A phenylalanine in a loop of the target, a Knr4/Smi1-like domain-containing protein from Actinomycetes, lies against three aromatic side chains of the starting nanobody. All structures and binding effects described here come from computation rather than measurement.

The target sequence is: MALPPDLLARLDAAVALYGAGEPATRGQLEEAVRGLRVALDPGYVELVGRHGGCFVGVPVHGLRNAPLLEDTDVATLTRTFRRDGWDVAEEGLVIGFDGSGNPLVVTNDGPVVTSDHDTGERYVLAETFADLLDQNVPDLAPPEGER

The starting nanobody is: QVQLVETGGGLVQPGGSLRLSCTASGFDFRVYFMRWVRQAPGKGLEWLSGIFPGGTITTYADSVKGRFTISRDNAKNTLYLQMNSLQPDDTAVYFCAASLFYDDFLSVDESDIDYWGQGTQVTVSS

Predicted complex (target, then binder):
């Protein structure tokens, strides 16, 4: 599913502020996650194809990320969380982590989830990846000099 | 002239509750990561909680998890800390802090904070 145009505009503005990674094609993403048994969310593919790994109110790791993100590609990040015993990481693609180190997981079934590193309790952050972005992308003030 | 102004501190009995507010002006609050930090008498700074610009993703130190809740209202340029089950060890000056970048937010280094509030006193005593 493509991301809504109004959401894309807000994401573009966030990337203009926070910086871009290097765009990656669907084929490059598929190759990177081969064997991980993940479904690539269409919105995730569209965002990373447009801006690479980027921060847009939430961290979204791609193959080559904006400088302010950890320099870890999404496949390596997913394998690391799985190796370290995070059960939720088996549910899909680990696209980033929060300030406490909890993984942000786009599940193969659609919802985005995390778990609390202290208790192991699983939480649903959003019903879809697009919803996660919409809930978290900041509403930026118009840049000076644009339009 | 950036301002972060904390309010809601005061004296409370053990087991009580307080809600702190931090009102921002002079910058675009909507794009900043926000934190609550406290300093107990004679102690260093203790990071307590953080919240991403969108308000959905939050973090907590172990010492306050389950008792404190961070939230924000971007329309009002206001950050909140709901503090429940307060104990004498929670006595401190509480500060809000703002940083623009994700990498700076992940850091606990005081020098990575763009803006600090002036603090509000919370005293938990019988």
């Amino acid at each position: 599913m493509a991301l809504p145009p109004d959401l894309l505009a807000r994401l573009d503005a966030a990337v203009a502020l926070y910086g871009a990674g290097e765009p990656a094609t669907r084929g490059q993403l598929e190759e990177a996650v081969r064997g991980l048994r993940v479904a690539l969310d269409p919105g995730y593919v569209e965002l990373v194809g447009r801006h690479g790994g980027c921060f847009v109110g939430v961290p979204v790791h791609g193959l080559r990320n904006a400088p302010l993100l950890e320099d870890t590609d999404v496949a390596t990040l997913t394998r690391t969380f799985r190796r370290d015993g995070w059960d939720v990481a088996e549910e899909g693609l680990v696209i980033g982590f929060d300030g406490s180190g909890n993984p942000l997981v786009v599940t193969n079934d659609g919802p985005v989830v995390t778990s609390d590193h202290d208790t192991g309790e699983r939480y649903v952050l959003a019903e879809t990846f697009a919803d996660l972005l919409d809930q978290n992308v900041p509403d930026l003030a118009p840049p000076e000099g644009e339009r | 002239q950036v301002q972060l102004v904390e309010t809601g501190g005061g004296l409370v009995q053990p087991g009580g509750s307080l809600r702190l507010s931090c009102t921002a002006s002079g910058f675009d609050f909507r794009v900043y990561f926000m934190r609550w930090v406290r300093q107990a008498p004679g102690k260093g700074l203790e990071w307590l909680s953080g919240i991403f610009p969108g308000g959905t993703i939050t973090t907590y130190a172990d010492s306050v998890k389950g008792r404190f809740t961070i939230s924000r209202d971007n329309a009002k340029n206001t950050l909140y800390l709901q503090m429940n089950s307060l104990q004498p060890d929670d006595t401190a000056v509480y500060f809000c802090a703002a940083s623009l970048f994700y990498d700076d937010f992940l850091s606990v280094d005081e020098s990575d904070i763009d803006y600090w509030g002036q603090g509000t006193q919370v005293t938990v005593s019988s």

Numbering is sequential along each chain, not by an antibody scheme. The phenylalanine is target Phe55, and its binder partners are Phe33 in CDR1, Phe52 in CDR2 and Tyr102 in CDR3. Each trial applies swaps to the baseline, the best design so far.

P53D+G54S leaves the nanobody a much weaker predicted binder. In the baseline these CDR2 residues graze the target, Pro53 at Tyr18, Phe55 and Pro138, and Gly54 at Gln135 and Asn136. The variant has no reliable pose, but a charge may suit those nonpolar neighbours of position 53 poorly.

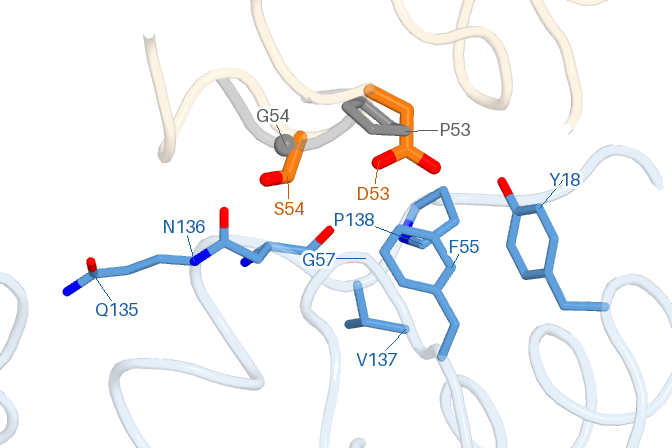
P53D+G54S on the earlier pose, with old side chains gray, new ones orange and target residues, including Phe55 and Asn136, blue. Here and below, any dashes link polar atoms that lie close in one sampled model; a bond that most other predictions lack is treated as absent in the text.

For G54Y+Y102Q, the computed change in binding is a large decrease. Binder Tyr102 rests on target Phe55, Pro59, Leu68 and Leu69 and hydrogen-bonds to the Phe97 backbone. Glutamine may cover this patch poorly, or tyrosine may crowd CDR2; no dependable pose emerges to decide.

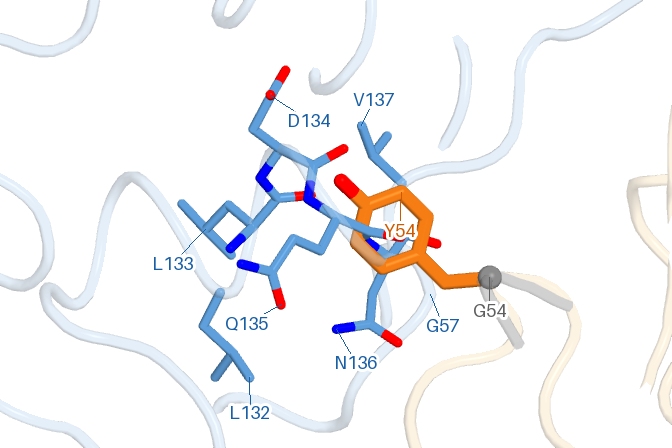
G54Y on the earlier pose, near target Gln135 and Asn136.

With V31L+G54Y, the nanobody is expected to bind far more loosely. Baseline Val31 in CDR1 touches target Pro138 and Leu140, and its backbone bonds to Tyr18. The variant cannot be placed with confidence. Three such results share the loss of binder Gly54, which suggests a need for glycine, though none isolates it.

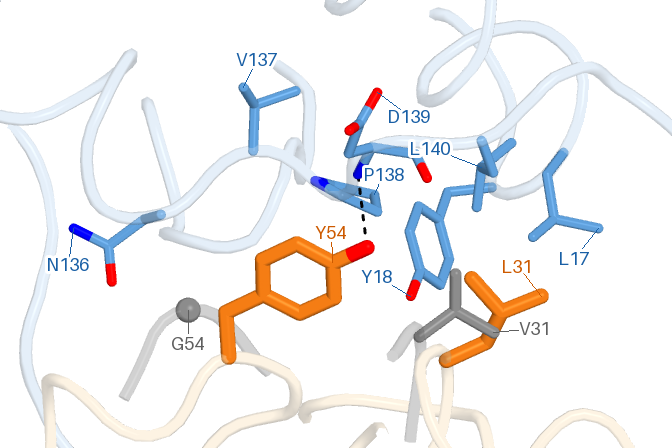
V31L+G54Y with target Tyr18, Asn136, Pro138 and Leu140.

Y102L+F105Y makes a weaker predicted binder. In CDR3, Leu102 loses the tyrosine's hydrogen bond and packing and merely brushes target Leu68, while either ring at 105 only skims target Gly99. Binder Asp104 also comes near the like charge of target Glu70, which may add to the cost.

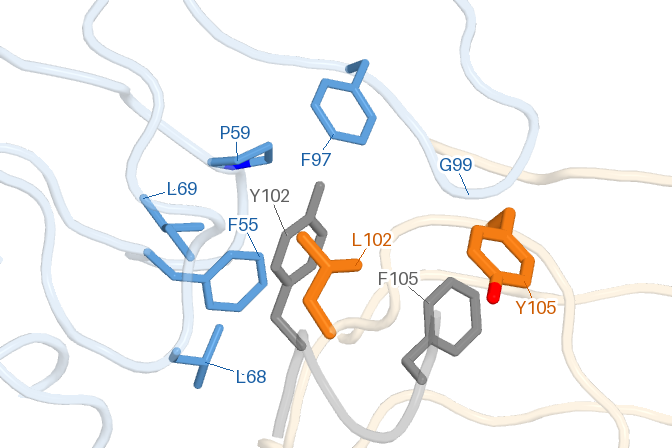
Y102L+F105Y with target Phe55, Leu68 and Gly99.

Computed binding increases with T59Y+F101P+Y102F+D104S, which becomes the baseline. Tyr59 in CDR2 extends threonine's contact with target Gly99 to Ser100. Binder Pro101 keeps target Tyr18 and trades Leu68 for Phe55, while binder Ser104 sheds a charge and grazes target Asp98 and Gly99. Phe102 retains as little contact as leucine does, but now binder Asp103 hydrogen-bonds to target His61 and settles against Leu69 and Glu70. That may compensate, although no single swap can take the credit.

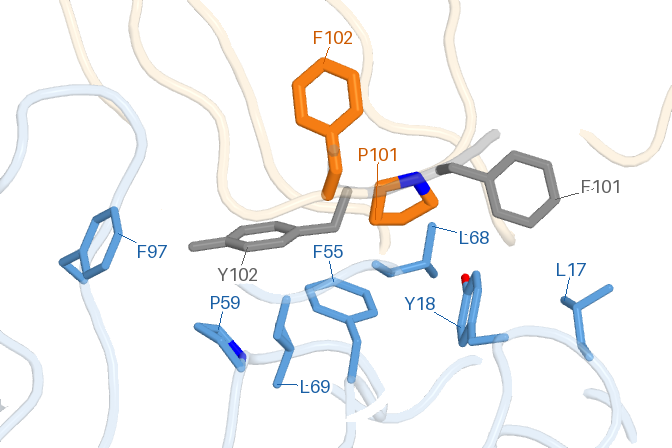
F101P+Y102F with target Tyr18, Phe55 and Leu68.

With F52W+D103E, the modelled nanobody binds more loosely. Trp52 keeps the phenylalanine's contacts and adds target Leu104, and Glu103 preserves the hydrogen bonds to target His61 and Leu68. The contacts do not explain the loss, though both side chains are larger and may fit with strain.

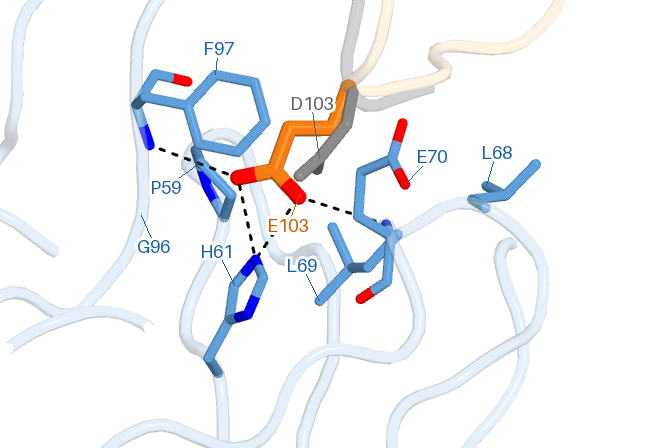
D103E among target His61, Leu68, Glu70 and Phe97.

I57Y+D103M yields a much weaker predicted binder, with no trustworthy pose. Baseline Ile57 in CDR2 lightly meets target Val58, Asp98 and Asn136. Methionine cannot reproduce the carboxylate that suits binder Asp103 to target His61, a plausible cause alongside the bulk of tyrosine.

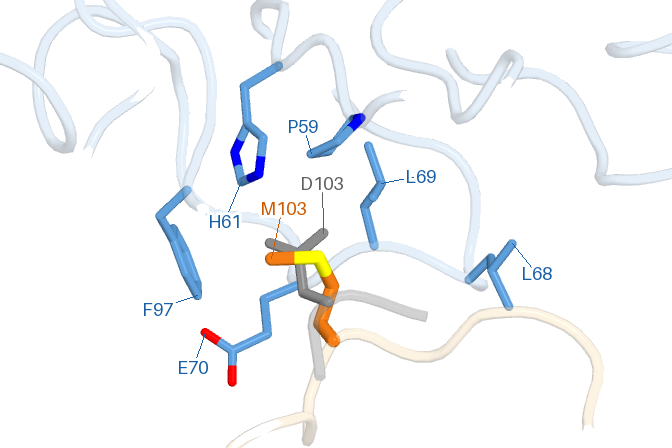
D103M with target His61, Leu69 and Phe97.

The predicted effect of T56L+F105S is a large drop in binding. Thr56 in CDR2 hydrogen-bonds to target Asn136, and binder Phe105 now lies against target Phe97 and Gly101. The variant's pose is uncertain, and losing either the hydroxyl or the ring could be responsible.

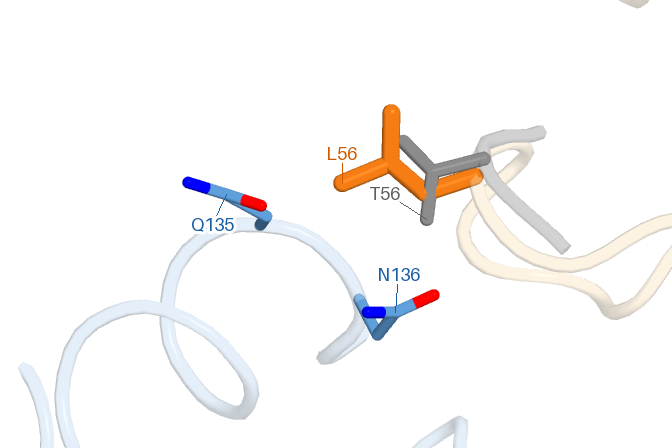
T56L beside target Gln135 and Asn136.

Carrying T58N+Y59R+L100I+P101A, the nanobody is expected to hold the target far more loosely. Binder Thr58 and Leu100 make only glancing contacts, whereas Tyr59 covers target Gly99 and Ser100, and Pro101 meets target Tyr18 and Phe55. Removing those two rings may matter most, but no reliable pose supports the inference.

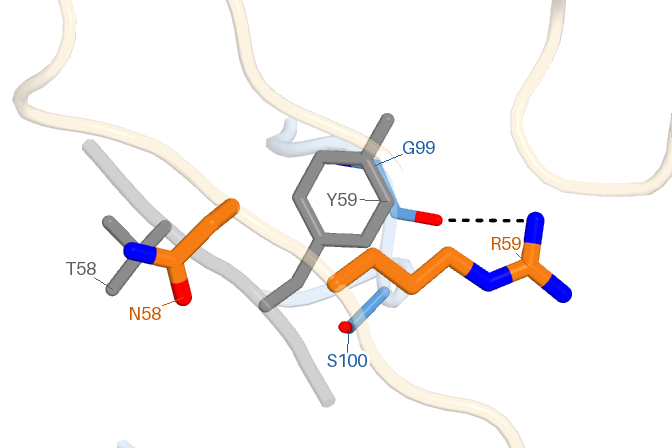
T58N+Y59R near target Gly99 and Ser100.

F33A+L106N leaves a much stronger predicted binder, and both swaps carry forward. By this stage binder Phe33 has no persistent target contact, and alanine has none either. In CDR3, Asn106 gives up leucine's backbone hydrogen bond to target Gly99. Elsewhere, binder Lys65 gains packing against target Asp116, and binder Asp103 against target His61. The benefit thus appears indirect, perhaps through how the loops settle.

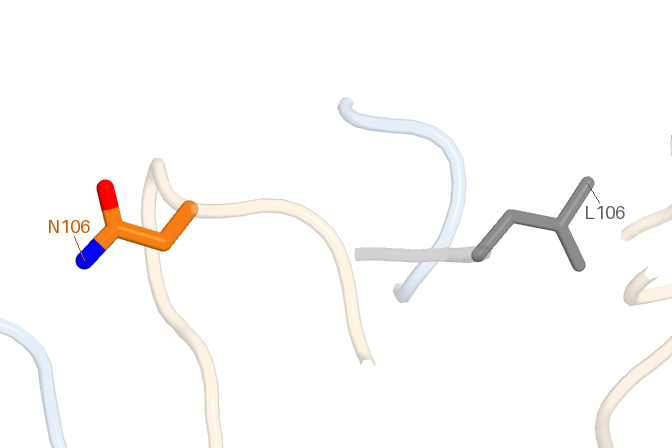
L106N, with the old binder laid onto the new pose.

For D103F+S104L, computed binding decreases. Binder Phe103 lies against target Phe55, Pro59, Leu68, Leu69 and Phe97 but forfeits aspartate's hydrogen bonds to His61, Leu68 and Glu70. Binder position 104 stays peripheral. Packing seems a poor substitute for those bonds, even with binder Arg30 newly touching target Leu140.

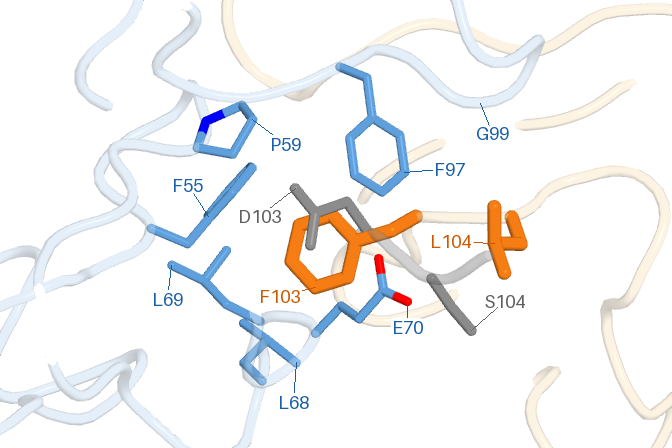
D103F+S104L with target Phe55, Leu68, Glu70 and Phe97.

With P53I+I57L, predicted binding is far looser. Ile53 reaches beyond target Phe55 to Tyr18, Gly57 and Pro138, and Leu57 adds target Leu104 to Val58. However, binder Phe52 loses target Val58 and Asp98, and binder Tyr59 also loses Asp98. The new side chains may gain their contacts by displacing their CDR2 neighbours.

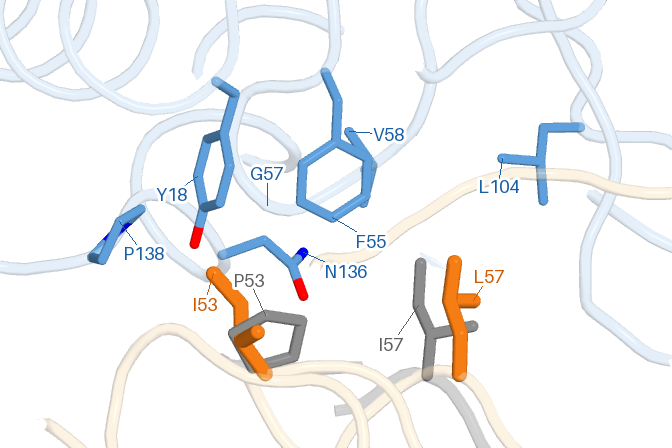
P53I+I57L with target Tyr18, Phe55, Val58 and Leu104.

Y59T+S104D produces a much weaker modelled binder. Thr59 meets the same target residues as tyrosine, Asp98 to Ser100, while Asp104 restores a negative charge where serine grazes target Glu70. Binder Lys65 and Phe105 lose their packing with target Asp116 and Phe97, respectively, although binder Asn106 gains a bond to the target's Gly99 backbone. A smaller contact surface or charge repulsion could each contribute.

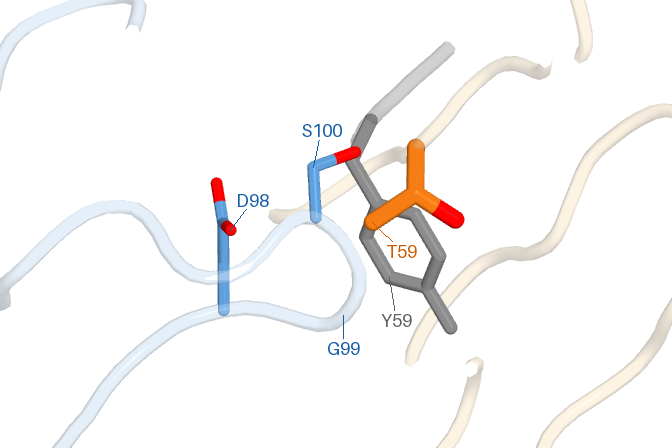
Y59T against target Asp98, Gly99 and Ser100.

The computed change for T58A+D109S is an increase in binding, making this the baseline. Ala58 in CDR2 only brushes target Asp98, as threonine does, and neither residue at CDR3 position 109 holds a steady contact. The contacts offer no explanation, though less negative charge may suit this acidic site.

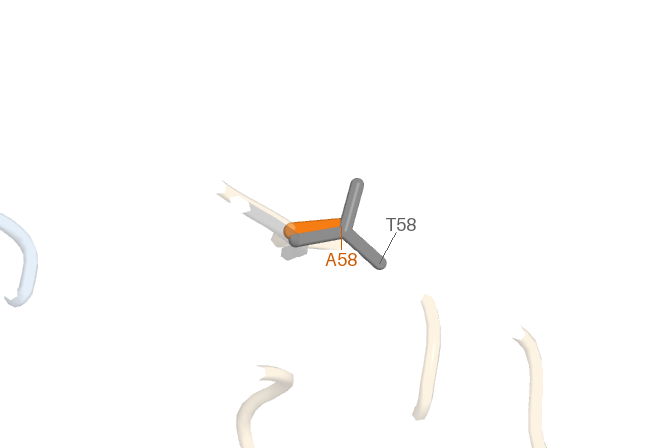
T58A, with no target residue close enough to draw.

With Y59T+D103F, the nanobody is predicted to bind far more loosely. Thr59 again keeps the tyrosine's partners, but Phe103 touches only target Gly99, and all of aspartate's hydrogen bonds disappear. Binder Phe105 also loses target Glu70 and Leu77, suggesting that Asp103 helps position the surrounding loop.

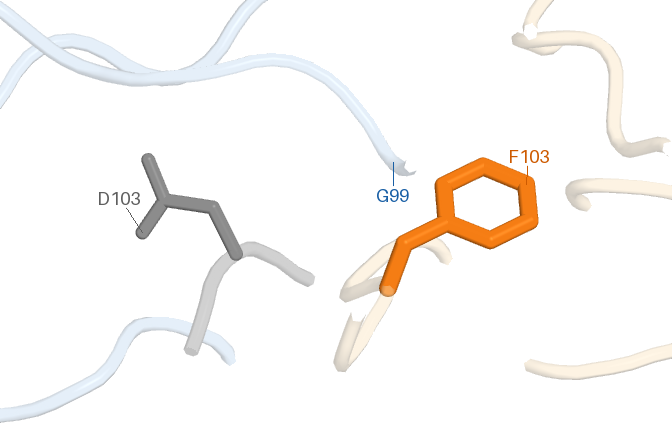
D103F near target Gly99, with the old binder laid onto the new pose.

P53F+Y59N+D103N+F105H leaves a much weaker predicted binder. All four positions engage the target in the baseline: Pro53 at Phe55, Tyr59 around Gly99, Asp103 at His61 and nearby backbone, and Phe105 at Glu70, Thr72, Leu77 and Phe97. With no credible pose, their effects cannot be separated.

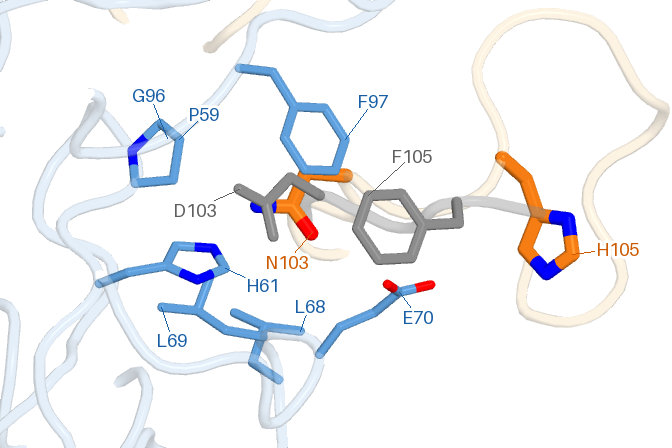
D103N+F105H with target His61, Glu70 and Phe97.

The best design overall carries F33A+T58A+T59Y+F101P+Y102F+D104S+L106N+D109S. It is predicted to bind far better than the start, through a confidently modelled interface.

Its sequence is: QVQLVETGGGLVQPGGSLRLSCTASGFDFRVYAMRWVRQAPGKGLEWLSGIFPGGTIAYYADSVKGRFTISRDNAKNTLYLQMNSLQPDDTAVYFCAASLPFDSFNSVSESDIDYWGQGTQVTVSS

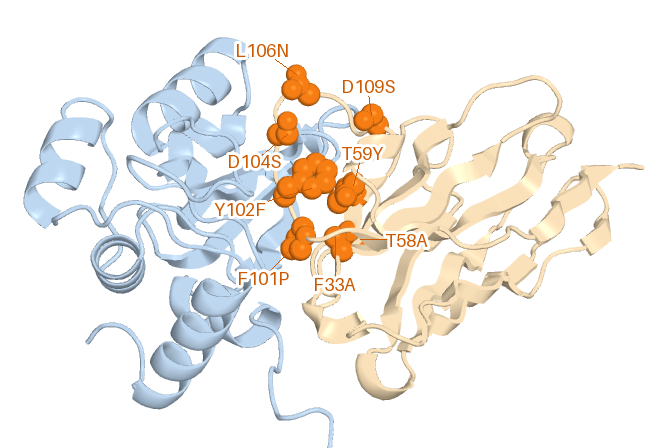
The final complex, with the target pale blue, the binder pale orange and side chains that differ from the start as orange spheres.

The predictions favor a CDR3 built around Asp103, which hydrogen-bonds to target His61 and the backbones of Leu68, Glu70 and Phe97. Beside it they favor compact Pro101 against target Tyr18 and Phe55, aromatic Phe102 on target Leu68, and Phe105 against target Leu77 and Phe97. In CDR2 they favor aromatic Phe52 and Tyr59, an intact Pro53 and Gly54, a hydroxyl at 56 for target Asn136, and nonpolar Ile57 on target Val58. Binder Val31 adds packing on target Tyr18, Arg30 bonds to the target backbone at Asp139 and Ala141, and framework Lys65 forms salt bridges with target Asp116 and Asp118.

Alanine at binder positions 33 and 58 and neutral polar residues at 104, 106 and 109 accompany the predicted gains. The predictions disfavor designs that enlarge binder residues 52 to 54, replace Asp103 or Phe105, or add acidic side chains at 53 or 104. Because every swap comes in combination, each of these preferences remains an inference.